The target is an HMA domain-containing protein from Rosaceae.

Target sequence: MMQKIVIEVQMRSRKHRAKAMKIAAVADGVNSVAFNEEKKDQMVIIGDGVDAASLALCLRKKVGHANLVKVEEVVEDT

Starting minibinder sequence: MSEVVKSEFDVEVDILKKKIRVRIRAINEDGEEMKLTINIDANKNKLEIEAEVPKDFEEFEEGLEEGLKFIEDIIKLSKWEVELQ

Predicted starting complex, target first:
Amino acid sequence: MMQKIVIEVQMRSRKHRAKAMKIAAVADGVNSVAFNEEKKDQMVIIGDGVDAASLALCLRKKVGHANLVKVEEVVEDT
Amino acid sequence: MSEVVKSEFDVEVDILKKKIRVRIRAINEDGEEMKLTINIDANKNKLEIEAEVPKDFEEFEEGLEEGLKFIEDIIKLSKWEVELQ
């Protein structure tokens, strides 16, 4: 089942943004990750079987204050 | 020595298609701007670098190294098979 996950993460620097992306991209089940263009503190994750809560906790521990904003089911591909 | 006063780091990672795009933009205190885009397509062993860099912009070498290391880290962590030459 494909999911769209949006996590808000405090990322003050280029290094913080890079670290956040590395953490998200290699999480189990993640298919793609991108930063939201309009809300620069949001990451948009598309995946299958992603533990969104654990990902948010990992980001909070290693990057900055993080909140899970949205988790919704999406249709695969396109 | 001019110091960077604004920087942006935009990344898109597509695990399924094995593609990464890194865009780095930096502006120093003199108002000079660097724009760096690195694209990798691991399925095609393709690396493309596009740069718009003022003469002697010190952060360019650091930015390029950081972007390439980030890509290498993603490739290693994702276990993609790619040779960048």

All structures and binding outcomes described here are computed predictions, and none has been measured.

With F70R, the binder likely ranks far below its parent, the best design so far, which here is the starting sequence. F70 sits on the binder's first helix and packs against A18, M21 and K22 on a target helix. Arginine replaces that nonpolar ring with a positive charge close to a target lysine, which probably suits the patch poorly. The variant has no reliable modelled pose, and F70 stays.

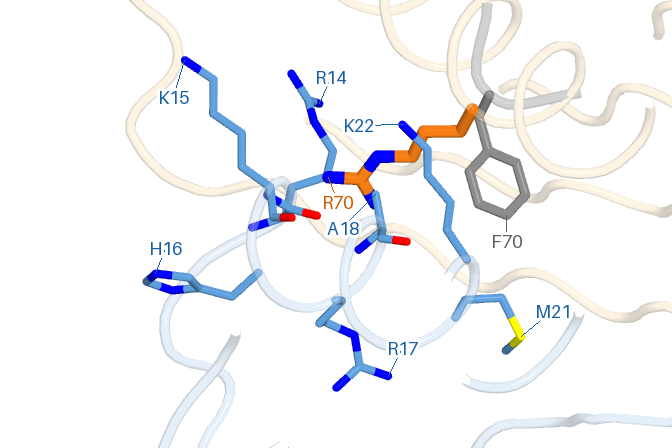
F70R laid onto the parent's pose, with the old side chain gray, the new one orange and target residues, including A18, M21 and K22, blue. Only one of the repeated predictions is pictured each time, with dashes for its possible hydrogen bonds; the discussion ignores those that don't recur across predictions.

In the I15N variant, binding is predicted to be about as strong as in the parent. I15, in a binder loop, rests against target N31 and shares a backbone hydrogen bond with it. Asparagine keeps that bond and trades the packing for hydrogen bonds to the backbone of target A25 and V30. The exchange appears to be even, and the parent is unchanged.

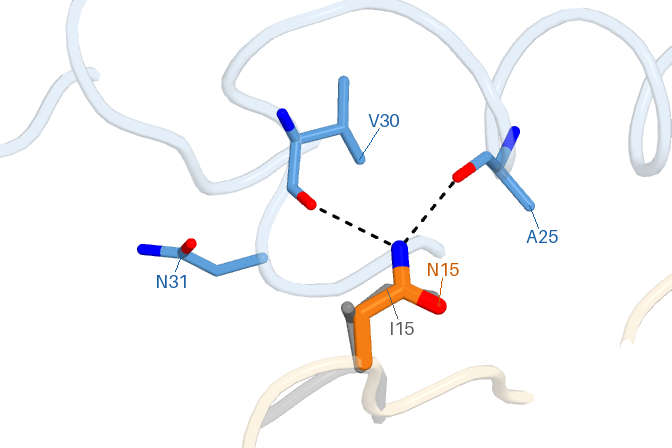
I15N beside target A25, V30 and N31.

Swapping in L16K is expected to leave a much weaker binder. L16, the next residue in the loop, also packs against target N31, whereas the lysine variant cannot be placed on the target with confidence. This parent may depend on the leucine to steady the loop at the interface. The mutation is dropped.

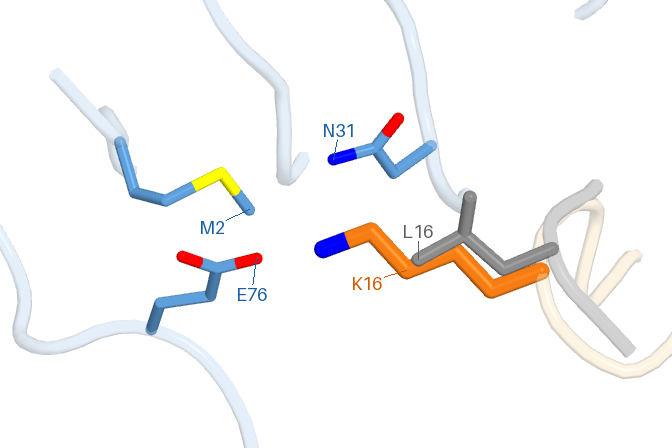
L16K laid onto the parent's pose, near target M2, N31 and E76.

The I15M mutant should bind the target much as the parent does, according to the prediction. Methionine reproduces both the packing and the backbone hydrogen bond that isoleucine makes with target N31. A bond between backbones needs no particular side chain, which may be why both methionine and asparagine are tolerated. The parent keeps I15.

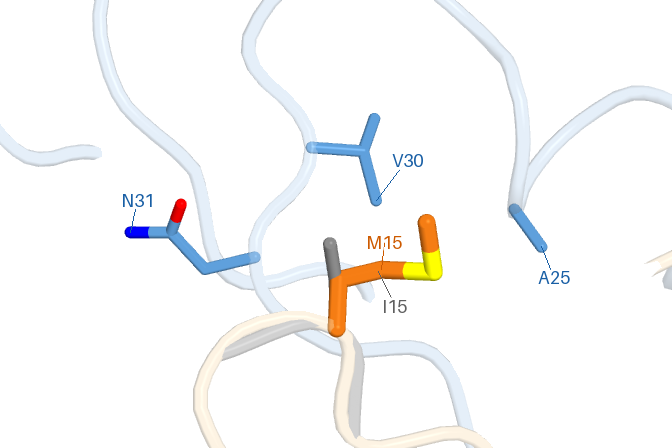
I15M with target A25, V30 and N31.

Due to F9Y and D14L together, the predicted interaction is severely undermined. Both lie on the binder's first strand. F9 packs against target R14 and A18 and makes a backbone hydrogen bond to R17, while binder D14 only grazes target N31 and S32. The added hydroxyl might fit badly, or the aspartate might help shape the adjoining loop, but no dependable pose emerges and the two effects cannot be separated. Neither mutation is kept.

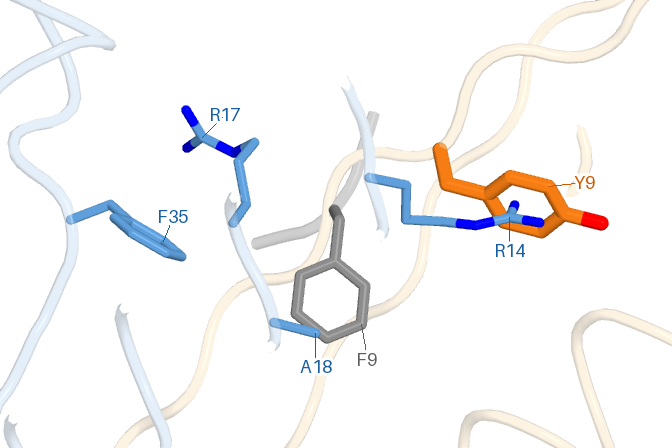
F9Y laid onto the parent's pose, among target R14, R17, A18 and F35.

With D14E, the binder likely falls far below the parent. Glutamate keeps the negative charge and lengthens the side chain by just one carbon, yet the modelled complex becomes uncertain. The aspartate's faint contact with target N31 and S32 does not explain so large a loss. D14 is retained.

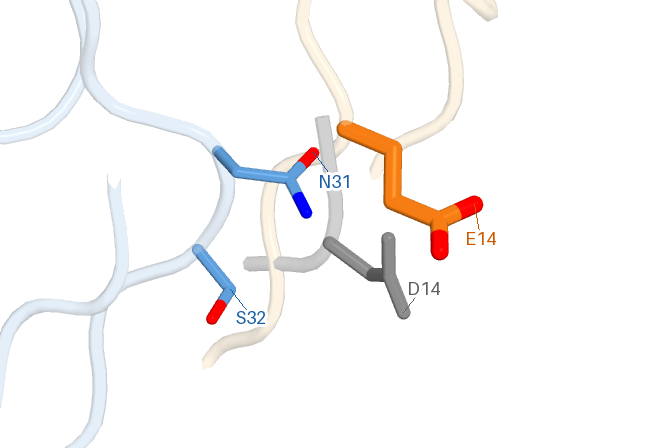
D14E next to target N31 and S32.

In the variant carrying I15H and I24Y, predicted binding is weaker than in the parent. Histidine puts a polar ring where binder I15 meets target N31, and tyrosine enlarges a residue on the binder's second strand that just brushes target R14. Either ring could be awkward to accommodate, but without a trustworthy pose or separate variants, neither can be singled out. Both isoleucines stay.

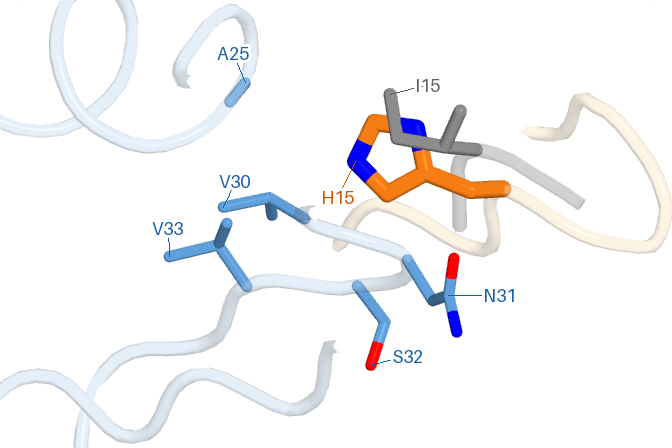
I15H laid onto the parent's pose, near target A25, V30, N31, S32 and V33.

Swapping in L16Q is predicted to weaken the binder. Glutamine is uncharged and not far from leucine in size, yet it too leaves the binder's placement unresolved. Charge alone therefore seems insufficient to explain the lysine result, and this parent may prefer a nonpolar side chain against target N31. L16 remains.

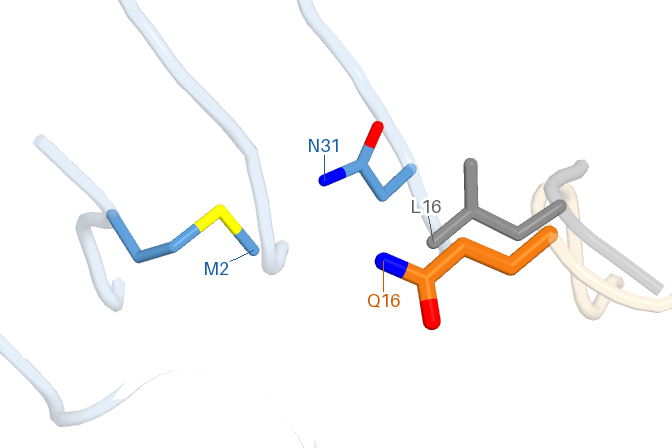
L16Q laid onto the parent's pose, beside target M2 and N31.

The E12Y and E59D double mutant is expected to bind the target more avidly than the parent. On the binder's first strand, E12 sits close to the like charge of target E37, and tyrosine removes that pairing while packing against target S32. On the binder's helix, the shorter D59 preserves the salt bridge to target R14, and elsewhere binder S7 gains a hydrogen bond to the same arginine. Less repulsion and added packing are plausible causes, though neither mutation is tested alone. The double mutant becomes the parent.

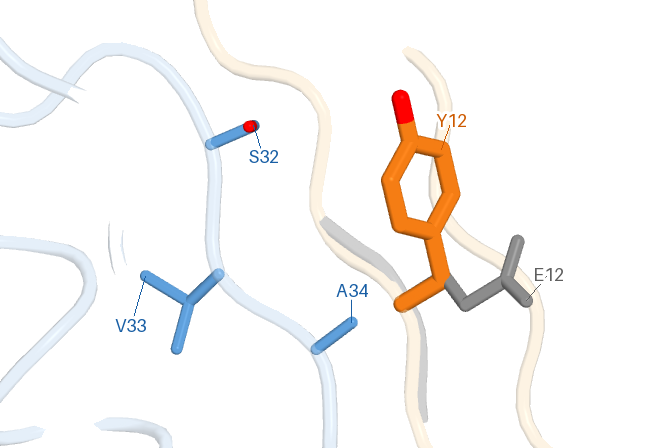
E12Y alongside target S32, V33 and A34.

Due to G63A, the modelled interaction is reinforced. This position on the binder's first helix scarcely reaches target R14 with either residue, so the contacts do not account for the gain. Alanine generally favors a helix more than glycine does, and it may steady the segment that presents the binder's acidic side chains. A63 is carried forward.

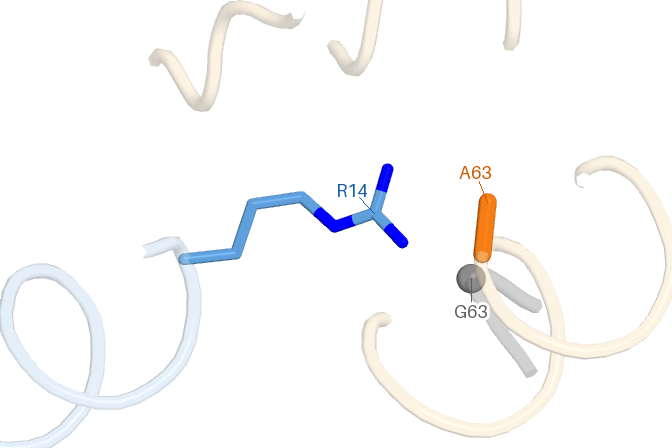
G63A near target R14.

With L16H, the binder likely ranks far below the parent. Leucine still lies against target N31 in this parent, and the histidine variant yields no convincing pose. As with lysine and glutamine, a more polar side chain seems a poor substitute in this background, so leucine is kept.

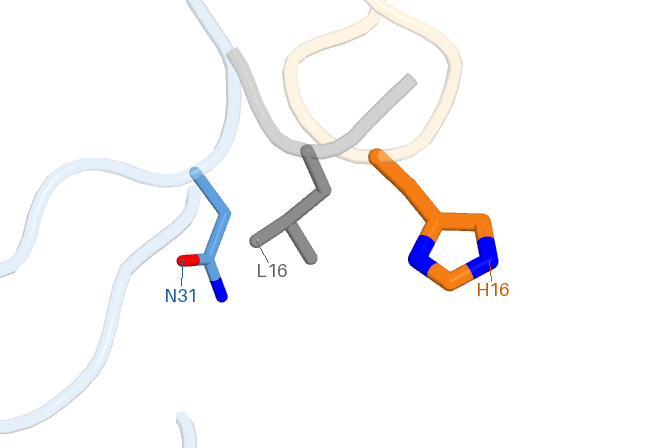
L16H laid onto the parent's pose, next to target N31.

In the V11A variant, binding is predicted to be far stronger than in the parent. V11, on the binder's first strand, packs against target M21 and F35 and shares a backbone hydrogen bond with F35. Alanine retains only the M21 contact. Elsewhere, binder E66 gains packing against target K15, while binder S7 loses its hydrogen bond to target R14 and binder I15 loses its packing against target A25.

These changes are mostly losses and do not explain the improvement. One possibility is that the branched valine crowds this spot, and a single methyl group lets the surfaces settle together more comfortably. The V11A variant is the new parent.

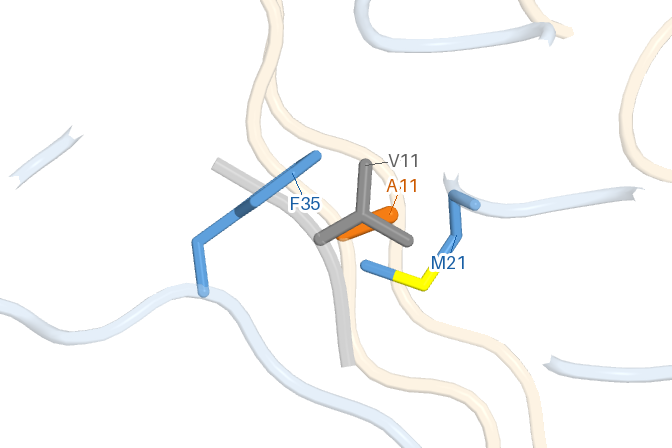
V11A facing target M21 and F35.

Swapping L16K into this parent is expected to leave an about equally good binder. Lysine now packs against target N31 as leucine does, presumably through the nonpolar stem of its side chain. The same mutation is very costly in the starting design, so the intervening changes may have made the interface less reliant on this loop. A mutation's effect depends on the sequence around it. With no gain to keep, the parent retains L16.

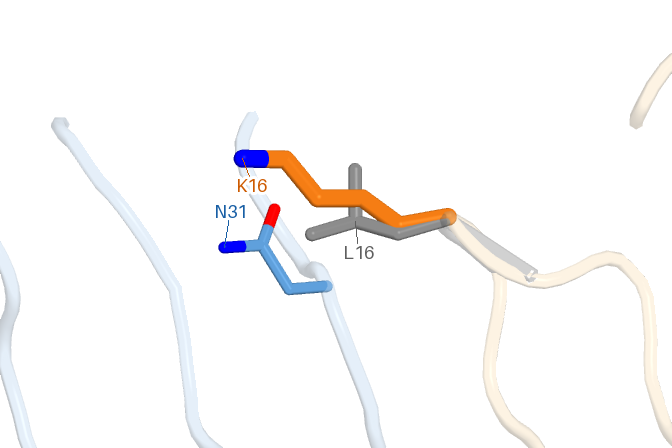
L16K beside target N31.

The V13W and D59E double mutant is predicted to bind far less avidly than the parent. V13, on the binder's first strand, fits against target M21 and A25 and shares a backbone hydrogen bond with V33. Tryptophan keeps that bond but leaves M21, spreading across target A24, A25 and V30 through V33. Meanwhile, glutamate at binder position 59 loses the salt bridge to target R14 and finds no steady partner.

Packing against target S32 also passes from binder Y12 to D14, and binder E66 no longer rests on target K15. The bulky ring may be shifting the interface, although the return to E59 could contribute too. Touching more of the target need not mean fitting it better, and both mutations are discarded.

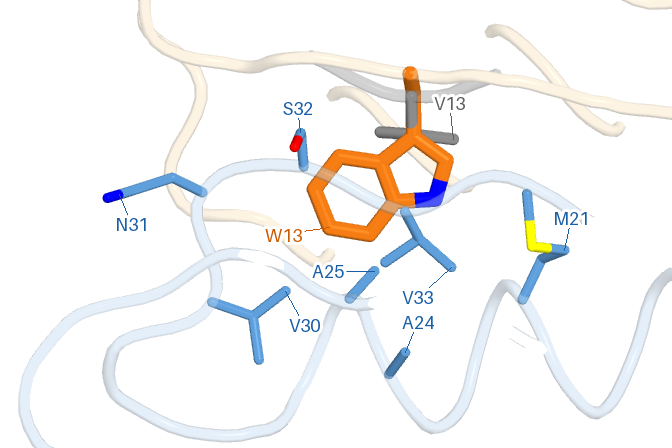
V13W among target M21, A24, A25 and V30 through V33.

Due to S7L, the computed interaction is greatly undermined. Serine, on the binder's first strand, makes only glancing contact with target R14, whereas leucine packs against it. That arginine loses its salt bridge with binder D59 and its packing with binder I24. Binder E66 shifts its packing from target K15 to R14, and binder I15 regains contact with target A25. Leucine seems to disturb a favorable arrangement around the arginine, so S7 stays.

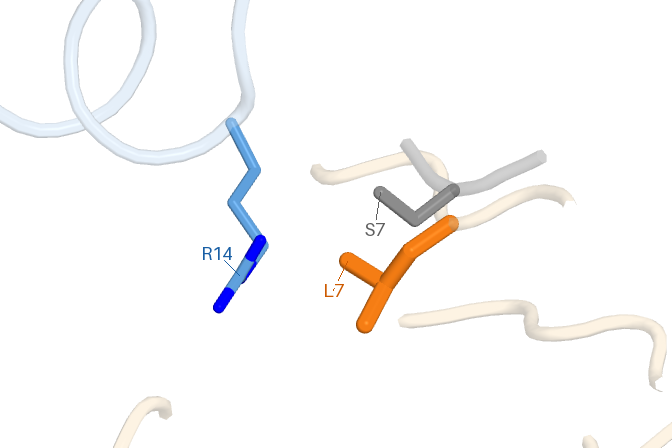
S7L next to target R14.

With E62Q, the binder likely ranks alongside the parent. E62, on the binder's first helix, forms a salt bridge with target K15, while neutral glutamine only skims target R14 and K15. Salt bridges exposed to water often contribute little net stability, which may be the case here. The parent is unchanged.

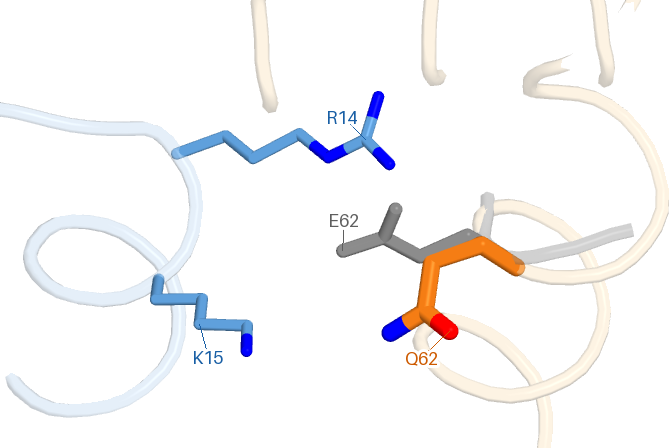
E62Q with target R14 and K15.

In the E62A variant, predicted binding is about as strong as in the parent. Alanine gives up both the salt bridge to target K15 and most of the side chain, leaving a marginal contact with target R14. Together with the glutamine result, this suggests that neither charge nor length matters much here. E62 is left in place.

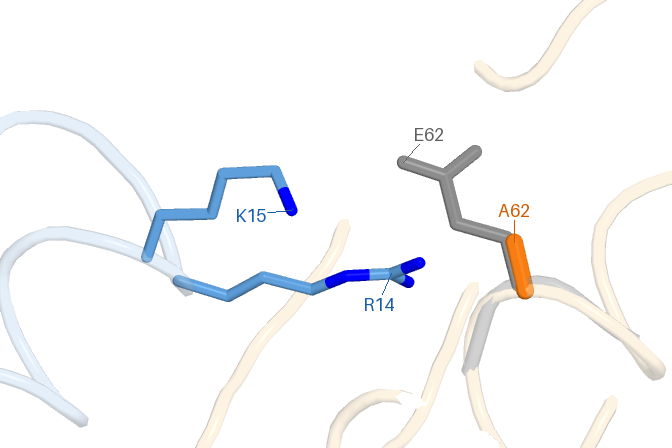
E62A near target R14 and K15.

The best design overall carries V11A, E12Y, E59D and G63A. It has a confidently modelled interface and is predicted to bind far better than the starting design.

Final sequence: MSEVVKSEFDAYVDILKKKIRVRIRAINEDGEEMKLTINIDANKNKLEIEAEVPKDFEDFEEALEEGLKFIEDIIKLSKWEVELQ

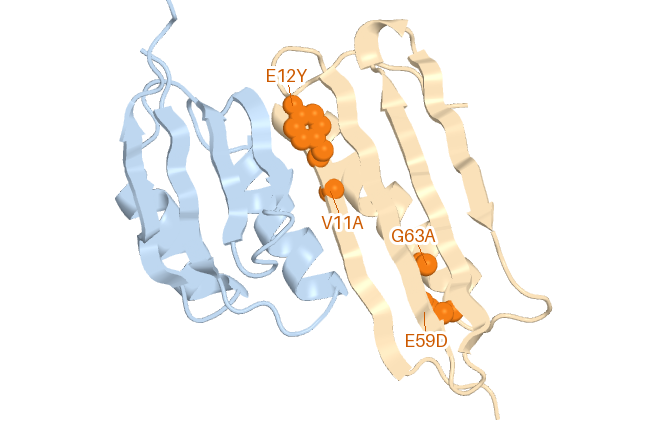
The whole final complex, with the target pale blue, the binder pale orange and the side chains that differ from the start as orange spheres.

The predictions favor a binder that pairs a strand and loop with the target's exposed strand edge and covers the neighboring helix with nonpolar side chains. Binder V13 and I15 supply backbone hydrogen bonds to target V33 and N31. The binder's aromatic F9 and F70 both meet target A18, and its A11, V13 and F70 gather around target M21. The preferred strand has a small alanine at 11 and, judging from paired mutations, an uncharged aromatic at 12 and a compact nonpolar residue at 13. In the binder's helix, alanine is favored over glycine at 63.

Around this core, acidic binder residues meet the target's positive charges: D59 and E66 pair with target R14, D73 with target K22, and E8 with target K40, though none of these bridges is tested in isolation. Binder position 62 can lose its charge at little predicted cost, and position 15 accepts methionine or asparagine. Leucine is the safest choice at 16, even though the improved design tolerates lysine.

The predictions argue against arginine at binder position 70, a bulky leucine at 7 beside target R14, and even the modest change from aspartate to glutamate at 14. With less certainty, they also discourage tryptophan at 13 and a negative charge at 12, close to target E37.